The target is the bacterial copper chaperone CopZ.

Target sequence: MENVVLQVQGMSCNHCVQAIEKAVGNLEGVTSVKVRLSEAEVDVAYDSTKVTVEAIKETIDDQGYDVE

Starting minibinder sequence: SEEEERRLVRAIRRNIRRLQRGVERFRRDLESGEVSRAKLEKMLRKLFAQRQNILIAIQLVDPKNPAVAEMLAALEKLAPILLEFQRKIDQ

Predicted complex (target, then binder):
Amino acid sequence: MENVVLQVQGMSCNHCVQAIEKAVGNLEGVTSVKVRLSEAEVDVAYDSTKVTVEAIKETIDDQGYDVE
Amino acid sequence: SEEEERRLVRAIRRNIRRLQRGVERFRRDLESGEVSRAKLEKMLRKLFAQRQNILIAIQLVDPKNPAVAEMLAALEKLAPILLEFQRKIDQ
């Protein structure tokens, strides 16, 4: 079990929080997602044997946000 | 609260500027001929998603706030640009 904190730009409101948490949370191997809107962070706990950080980043990117 | 709304407006304006810069970067990549069609399509889908995300955020601002008209006008100017990008990719 691993944890990553991603810096994500473009998040304006609680609607995007829900979209990101749903999309990332649906990835197989992700066990928790926490969006910190004011810090521009997405905190993800995941099983690195099932999902990569790159897949997590791409999922957020597909939602219209910029992952640094 | 009024303070919360001011923060939301600032975040929206920042994200409009980010989208505008992304549109200009896309235009350069499209015109260069050096970026694959698949990558251009993905980039364009993201620009459309960014615009939609900002429109949703604007709906949370009090419609009487004078910033609303300004922010909507900026996004309305981008709509035809994004549609033209789509037409060019489809050629």
């Amino acid at each position: 079990m691993e944890n990553v904190v991603l810096q994500v730009q473009g998040m304006s409101c609680n609607h995007c929080v829900q979209a990101i948490e749903k999309a990332v949370g649906n990835l197989e191997g992700v066990t928790s997602v926490k969006v910190r809107l004011s810090e521009a962070e997405v905190d993800v706990a995941y099983d690195s044997t099932k999902v990569t950080v790159e897949a997590i980043k791409e999922t957020i990117d597909d939602q219209g946000y910029d992952v640094e | 609260s009024e303070e919360e709304e001011r923060r939301l407006v600032r975040a929206i304006r920042r994200n409009i500027r980010r989208l505008q810069r992304g549109v200009e970067r896309f235009r350069r990549d499209l015109e260069s001929g050096e970026v694959s069609r698949a990558k251009l399509e993905k980039m364009l889908r993201k620009l459309f998603a960014q615009r939609q995300n900002i429109l949703i955020a604007i709906q949370l601002v009090d419609p009487k706030n004078p910033a609303v008209a300004e922010m909507l006008a900026a996004l309305e100017k981008l709509a035809p640009i994004l549609l033209e990008f789509q037409r060019k990719i489809d050629q």

Every structure and every verdict on binding here comes from computation, not experiment.

The first round changed the binder's alanine 57 to aspartate, in helix 2, where the alanine had grazed the target's Ser12 and Cys13. The prediction came out about level, so the starting design remained the running best. Asp57 hydrogen-bonded to the target's Ser12 and His15, but the cost of stripping water from a carboxylate may have cancelled that gain.

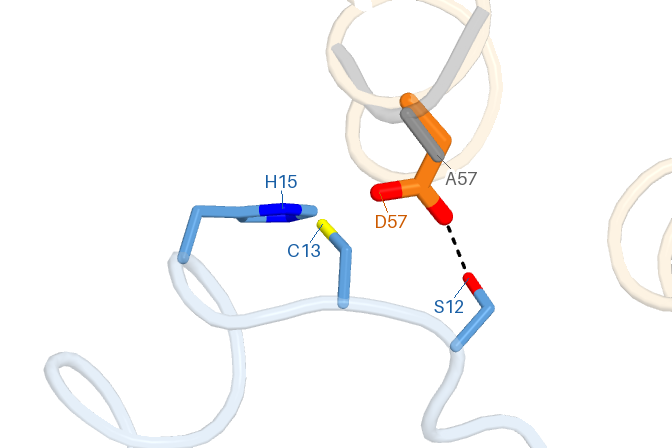
Alanine 57 (gray) to aspartate (orange), with the target's Ser12, Cys13 and His15 in blue. The close-ups each come from a single predicted structure, whose polar contacts are dashed; the discussion ignores those that don't recur across predictions.

Round two changed isoleucine 54 to leucine, at a helix 2 position with no steady target contact. This design came out ahead in the prediction and became the running best. Leu54 brushed the target's Ser12, and the binder's Gln50 gained a hydrogen bond to the backbone of target Gly64. Leucine branches farther from the backbone than isoleucine and suits helices better, which may have helped helix 2 settle.

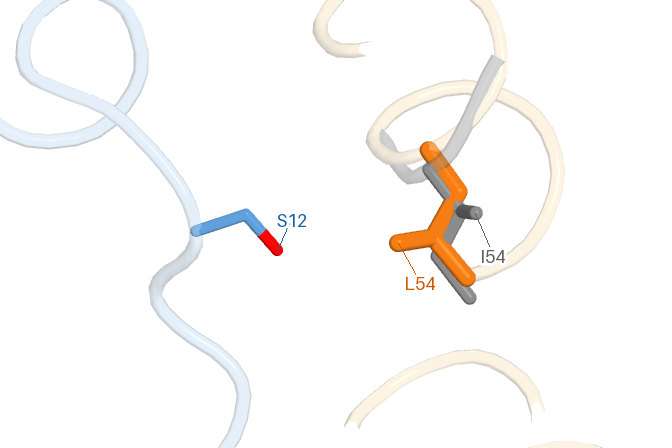
Isoleucine 54 to leucine, beside target Ser12.

Round three combined asparagine 15 to glycine, alanine 49 to glutamate and alanine 57 to leucine. In helix 1, Asn15 had hydrogen-bonded to the target's Gly10 backbone and Ser12; in helix 2, Ala49 had grazed target Gln63 and Gly64, and Ala57 target Ser12 and Cys13. The variant fell far behind in the prediction and could not be placed reliably on CopZ. Lost hydrogen bonds, charge repulsion or crowding could each have contributed.

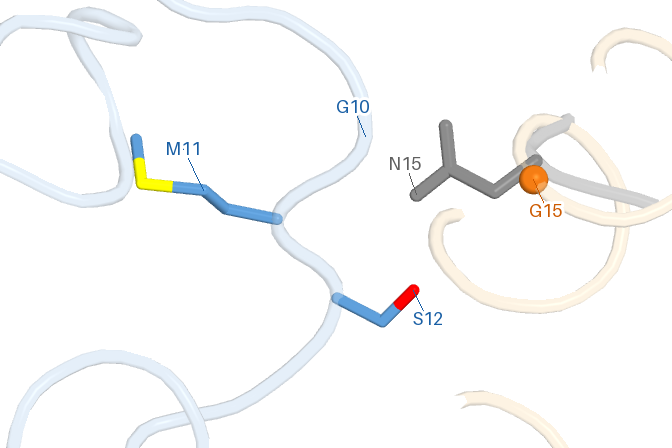
Asparagine 15 to glycine, overlaid on the earlier pose, with target Gly10, Met11 and Ser12.

Next came arginine 13 to glutamine, at a helix 1 position without lasting target contact. The prediction was essentially unchanged, and the mutation was not kept. Gln13 also stayed clear, although the binder's Lys42 gained a salt bridge to target Asp61.

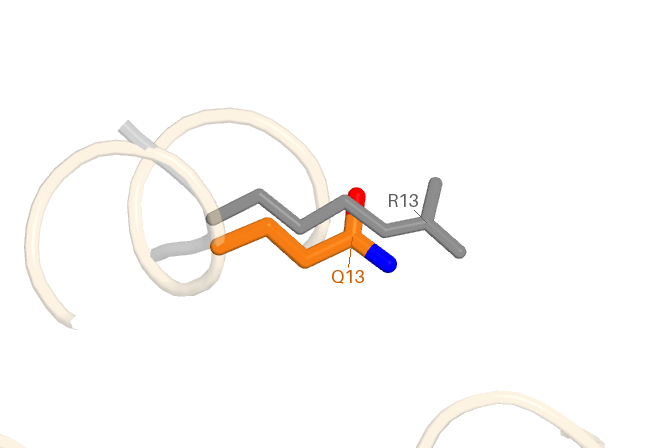
Arginine 13 to glutamine, with no target residue close enough to draw.

Round five changed leucine 8 to phenylalanine, arginine 18 to histidine and lysine 46 to arginine. In helix 1, Leu8 had brushed target Ser12 and Cys13, while Arg18 had rested on target Gln9 and salt-bridged Asp66. From helix 2, Lys46 had bridged the target's Asp61 and Asp66, lain against Gly64 and hydrogen-bonded to the Tyr65 backbone. The prediction put this variant far behind, with no dependable binding arrangement. Disturbing both partners of Asp66 was a plausible cause.

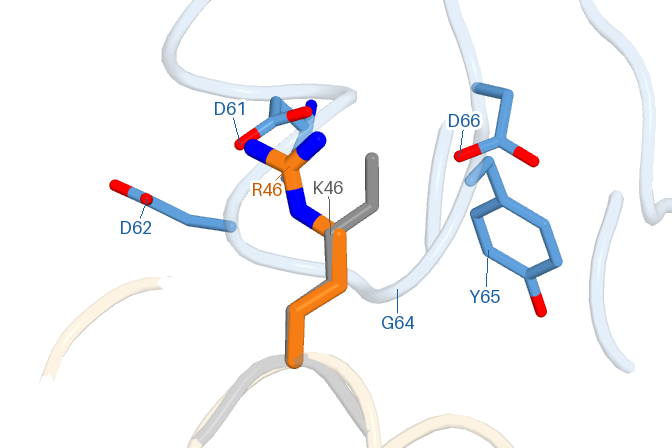
Lysine 46 to arginine, overlaid on the earlier pose, with target Asp61, Asp62, Gly64, Tyr65 and Asp66.

Round six tried leucine 78 to alanine, in helix 3 and off the interface. It came out about even and was set aside. Ala78 made no steady contact either, and new salt bridges from binder Lys42 to target Asp61 and Asp62 brought no predicted advantage.

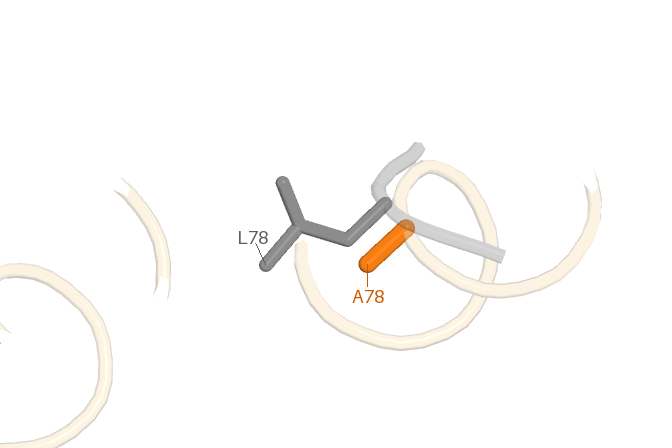
Leucine 78 to alanine, with no target residue nearby.

Round seven brought leucine 8 to tyrosine, arginine 18 to glycine and asparagine 53 to arginine. Leu8 had skimmed target Ser12 and Cys13, Arg18 had held target Gln9 and Asp66, and Asn53, in helix 2, had hydrogen-bonded to the target's Gln63 backbone and Tyr65. The design landed far behind in the prediction, its position on CopZ uncertain. Glycine cannot form a salt bridge and tends to loosen helices, though either larger side chain might also have interfered.

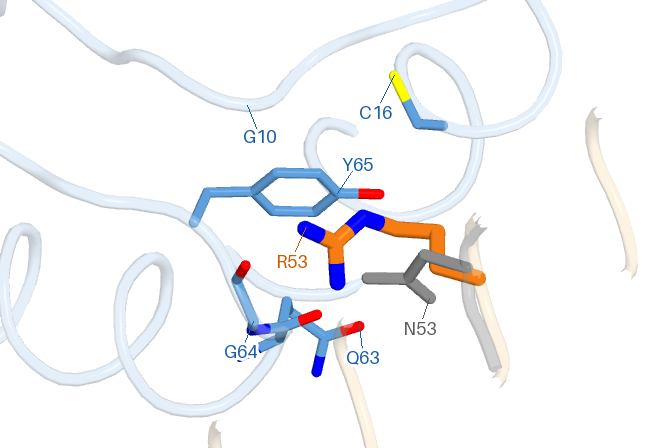
Asparagine 53 to arginine, overlaid on the earlier pose, with target Gly10, Cys16, Gln63, Gly64 and Tyr65.

Alanine 79 to lysine followed, at a helix 3 site that had not engaged the target. The predicted result was a tie, leaving the running best in place. Lys79 found no partner, probably lying too far from the target's acidic residues.

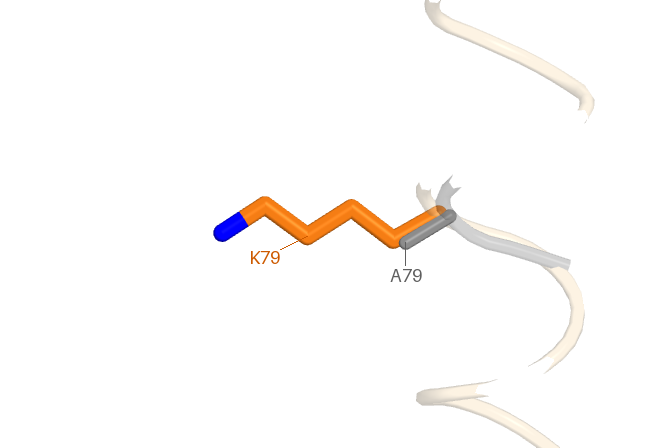
Alanine 79 to lysine, with no target residue in range.

Round nine changed arginine 18 to alanine, arginine 28 to alanine and isoleucine 81 to glutamine. Arg18 had contacted target Gln9 and Asp66, whereas Arg28 in helix 1 and Ile81 in helix 3 had no steady partners on CopZ. The variant came out far behind in the prediction. None of the replacements engaged the target, making the loss of Arg18 the likeliest cause, although the others could have affected the fold.

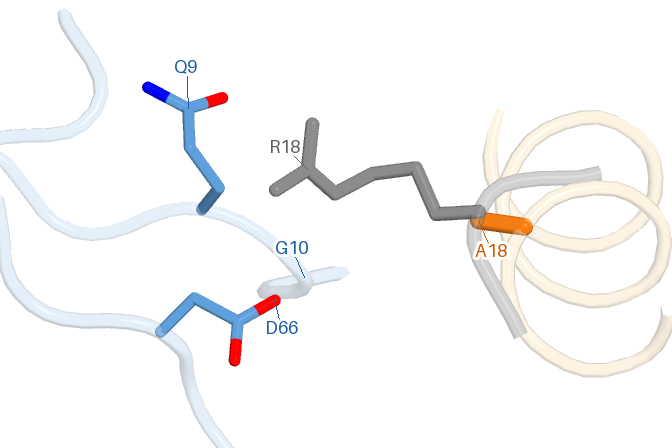
Arginine 18 to alanine, with target Gln9, Gly10 and Asp66.

In round ten, glutamate 5 to aspartate shortened a helix 1 side chain outside the interface. The prediction hardly moved, and the mutation was dropped. Asp5 kept the same charge and stayed off the target, while binder Lys42 added a salt bridge to target Asp62.

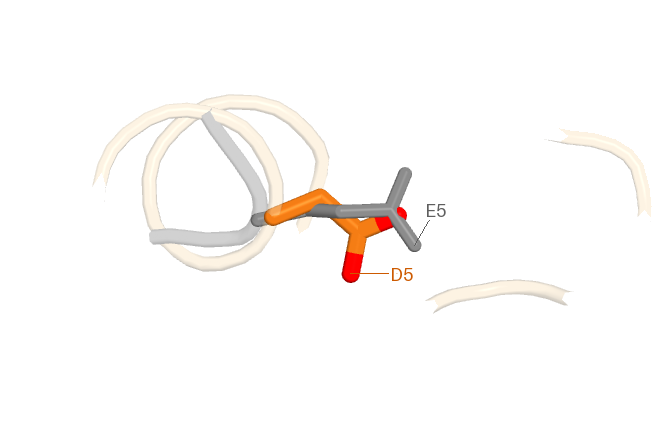
Glutamate 5 to aspartate, with no target residue nearby.

Round eleven combined arginine 17 to alanine, alanine 49 to glutamine and proline 80 to alanine, one in each helix. Only Ala49 had touched the target, lightly, at Gln63 and Gly64. The design came out ahead in the prediction, and all three mutations joined Leu54 in the running best. Gln49 now packed against both target residues, while Ala17 and Ala80 made no steady contact. The longer side chain may have filled a gap, but removing proline could also have steadied helix 3.

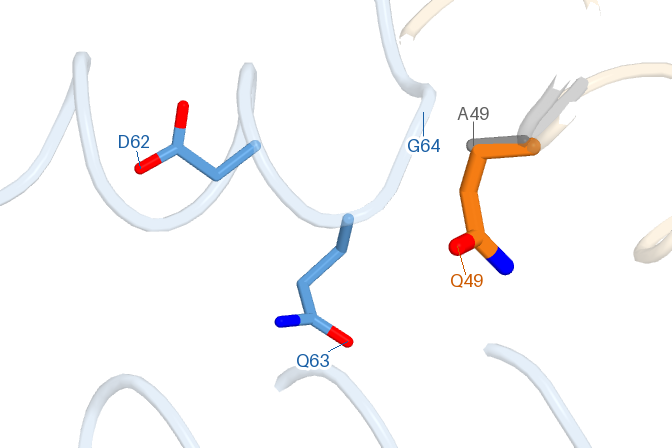
Alanine 49 to glutamine, with target Asp62, Gln63 and Gly64.

Round twelve returned leucine 54 to isoleucine, where the leucine had brushed target Ser12. The reversal fell behind in the prediction, so Leu54 stayed. Ile54 lost that touch, and binder Leu8 stopped packing against target Cys13. As in round two, this position seemed to influence how other residues met the target.

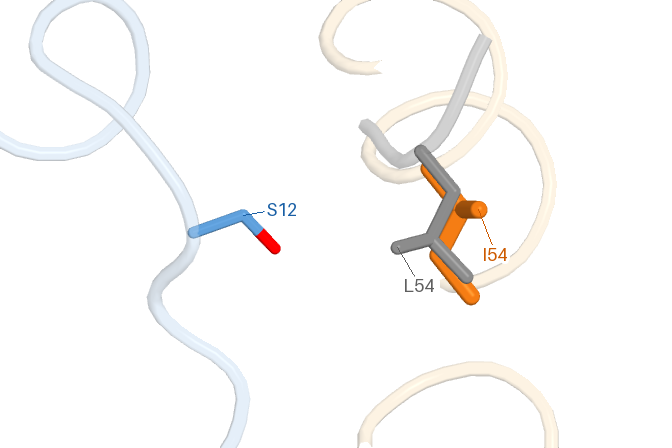
Leucine 54 to isoleucine, beside target Ser12.

Round thirteen changed glutamine 49 to leucine, leucine 54 to phenylalanine and leucine 60 to phenylalanine, all in helix 2. Gln49 had lain against target Gln63 and Gly64, Leu54 near target Ser12, and Leu60 against target Cys13. The prediction placed the variant behind. Leu49 kept the same partners, Phe54 grazed target Gly10 and Ser12, and Phe60 added target His15, but binder Ala11 lost its packing against Ser12. The rings may have propped helix 1 away.

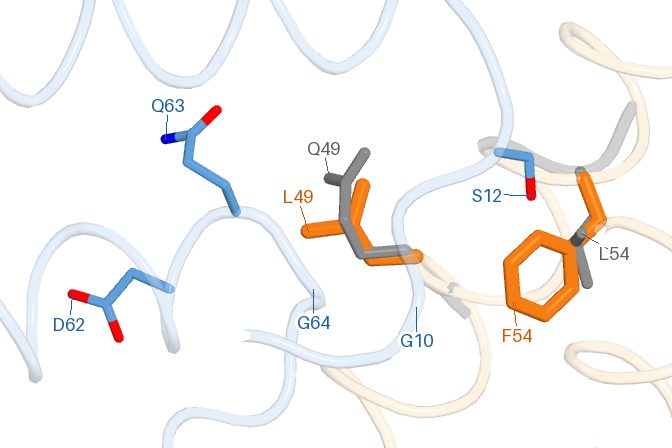
Glutamine 49 to leucine and leucine 54 to phenylalanine, with target Gly10, Ser12, Asp62, Gln63 and Gly64.

Round fourteen tested asparagine 15 to aspartate, replacing an amide that had hydrogen-bonded to the target's Gly10 backbone and Ser12. It came out behind in the prediction. Asp15 still lay against Gly10 and bonded to Ser12, but the backbone hydrogen bond disappeared. Asparagine can donate a hydrogen to a backbone carbonyl and charged aspartate cannot, which probably explains the difference.

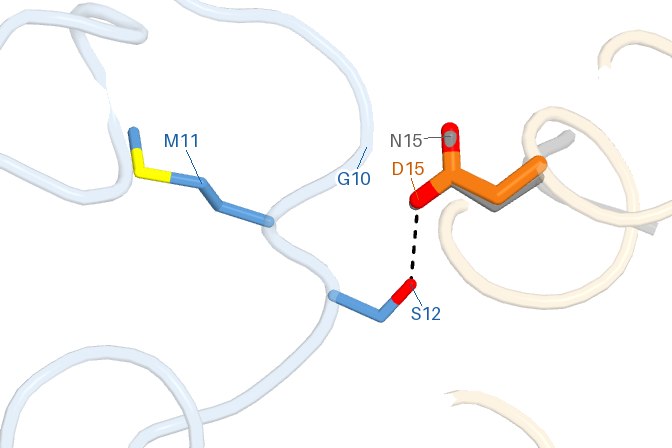
Asparagine 15 to aspartate, with target Gly10, Met11 and Ser12.

Round fifteen joined arginine 13 to glutamine, arginine 18 to alanine and, in helix 3, aspartate 90 to asparagine. Only Arg18 had engaged the target, at Gln9 and Asp66. The design finished far behind in the prediction, with no new residue making steady contact. Since Gln13 had been neutral earlier and round nine shared Ala18, the evidence pointed to losing Arg18.

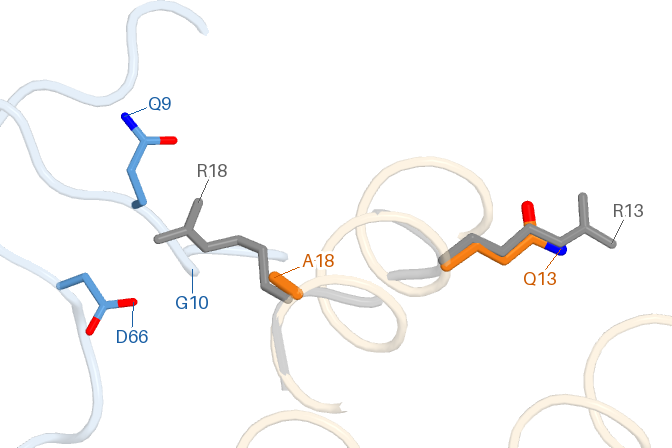
Arginine 18 to alanine and arginine 13 to glutamine, with target Gln9, Gly10 and Asp66.

Round sixteen changed isoleucine 12 to threonine, glutamine 50 to glutamate and alanine 57 to leucine. Ile12, in helix 1, had skimmed target Ser12; Gln50 had packed against and hydrogen-bonded to target Gly64; Ala57 had rested on target Cys13. The variant dropped far behind in the prediction and had no trustworthy placement. Glutamate may have been repelled by target Asp66, or leucine may have crowded Cys13, but neither was tested alone.

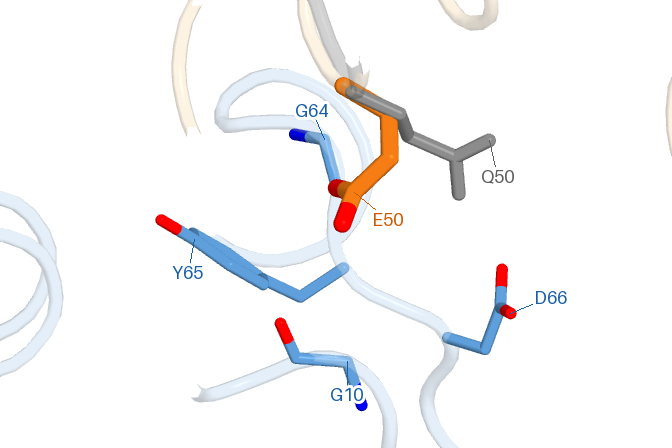
Glutamine 50 to glutamate, overlaid on the earlier pose, with target Gly10, Gly64, Tyr65 and Asp66.

Then came glutamine 50 to alanine, removing the amide that bonded to the target's Gly64 backbone. The prediction stayed about level, and the running best kept Gln50. Ala50 still sat against Gly64, while binder Lys42 gained a salt bridge to target Asp62 and binder Lys46 packed against target Tyr65. The hydrogen bond was apparently dispensable or compensated.

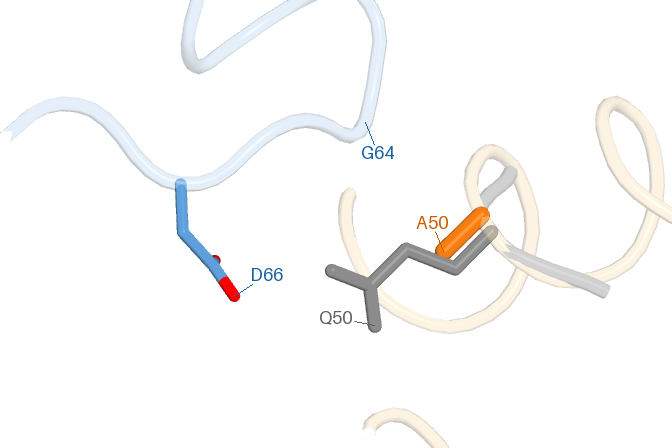
Glutamine 50 to alanine, with target Gly64 and Asp66.

Round eighteen tried lysine 46 to arginine alone, where the lysine had contacted the target's Asp61, Gly64, Tyr65 and Asp66. It came out far behind in the prediction. Arg46 retained both salt bridges and the Tyr65 backbone bond, and added one to the Asp61 backbone, but no longer packed against Gly64. These contacts hardly explain so large a drop; perhaps the broad guanidinium group fitted less comfortably than lysine's compact tip.

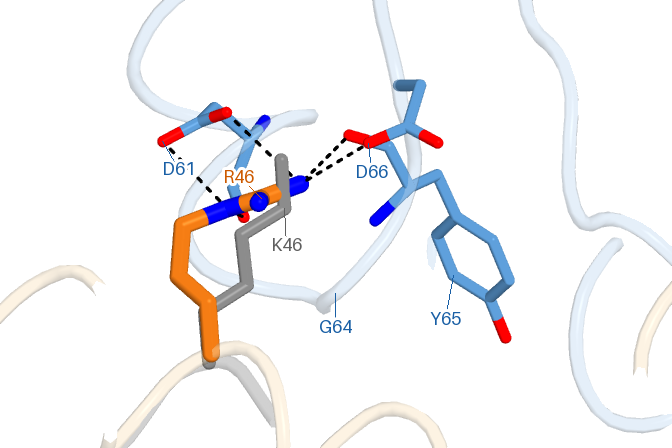
Lysine 46 to arginine, with target Asp61, Gly64, Tyr65 and Asp66.

Round nineteen changed arginine 18 to proline, lysine 42 to glutamate and lysine 46 to glutamate. All three had formed salt bridges: Arg18 with target Asp66, Lys42 from helix 2 with target Glu58, and Lys46 with target Asp61 and Asp66. The prediction left the variant far behind, without a reliable bound arrangement. The glutamates probably repelled this acidic surface, and proline may have distorted helix 1.

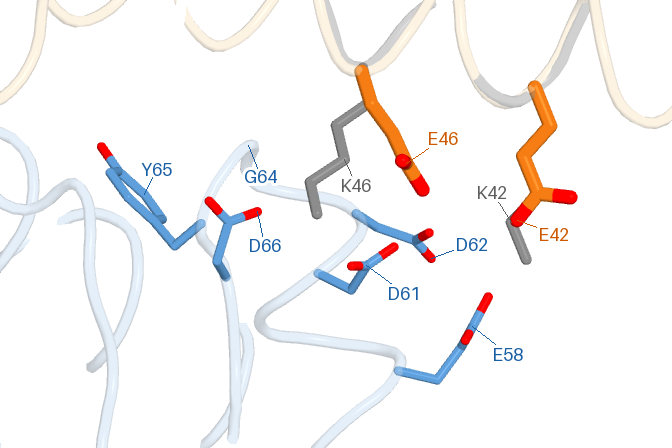
Lysines 46 and 42 to glutamate, overlaid on the earlier pose, with target residues including Glu58, Asp61, Asp62 and Asp66.

The overall best design came from round eleven. It carried Ala17, Gln49, Leu54 and Ala80, and came out far ahead of the start in the prediction, with a confidently modelled interface.

Final sequence: SEEEERRLVRAIRRNIARLQRGVERFRRDLESGEVSRAKLEKMLRKLFQQRQNLLIAIQLVDPKNPAVAEMLAALEKLAAILLEFQRKIDQ

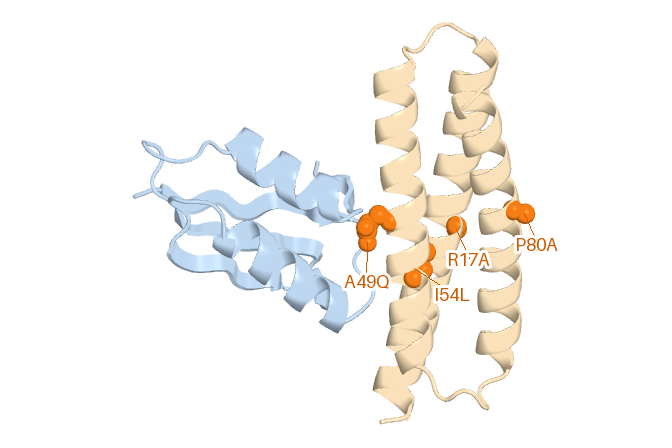
The final complex, with CopZ pale blue, the binder pale orange and side chains that differ from the start as orange spheres.

Against CopZ, the predictions favor specific positive side chains facing the target's Glu58, Asp61 and Asp66. The strongest evidence supports lysine at binder position 46 and arginine at 18. Lys42 also pairs with this patch, although its extra salt bridges brought no evident gain.

They also favor neutral amides along the target's loops. Binder Asn15 bonds to the target's Gly10 backbone, and Gln49 and Asn53 meet its Gln63 to Tyr65 stretch, though those two were never changed alone. Position 50 accepts glutamine or alanine. Around the target's Ser12, Cys13 and His15, the favored design uses small or medium nonpolar residues: Leu8, Ala11, Ile56, Ala57 and Leu60, with leucine preferred over isoleucine at 54.

The predictions argue against aspartate at 15, arginine at 46 and removing Arg18. Combined mutations also caution against glutamates facing the acidic patch and extra bulk near the target's Ser12 and Cys13.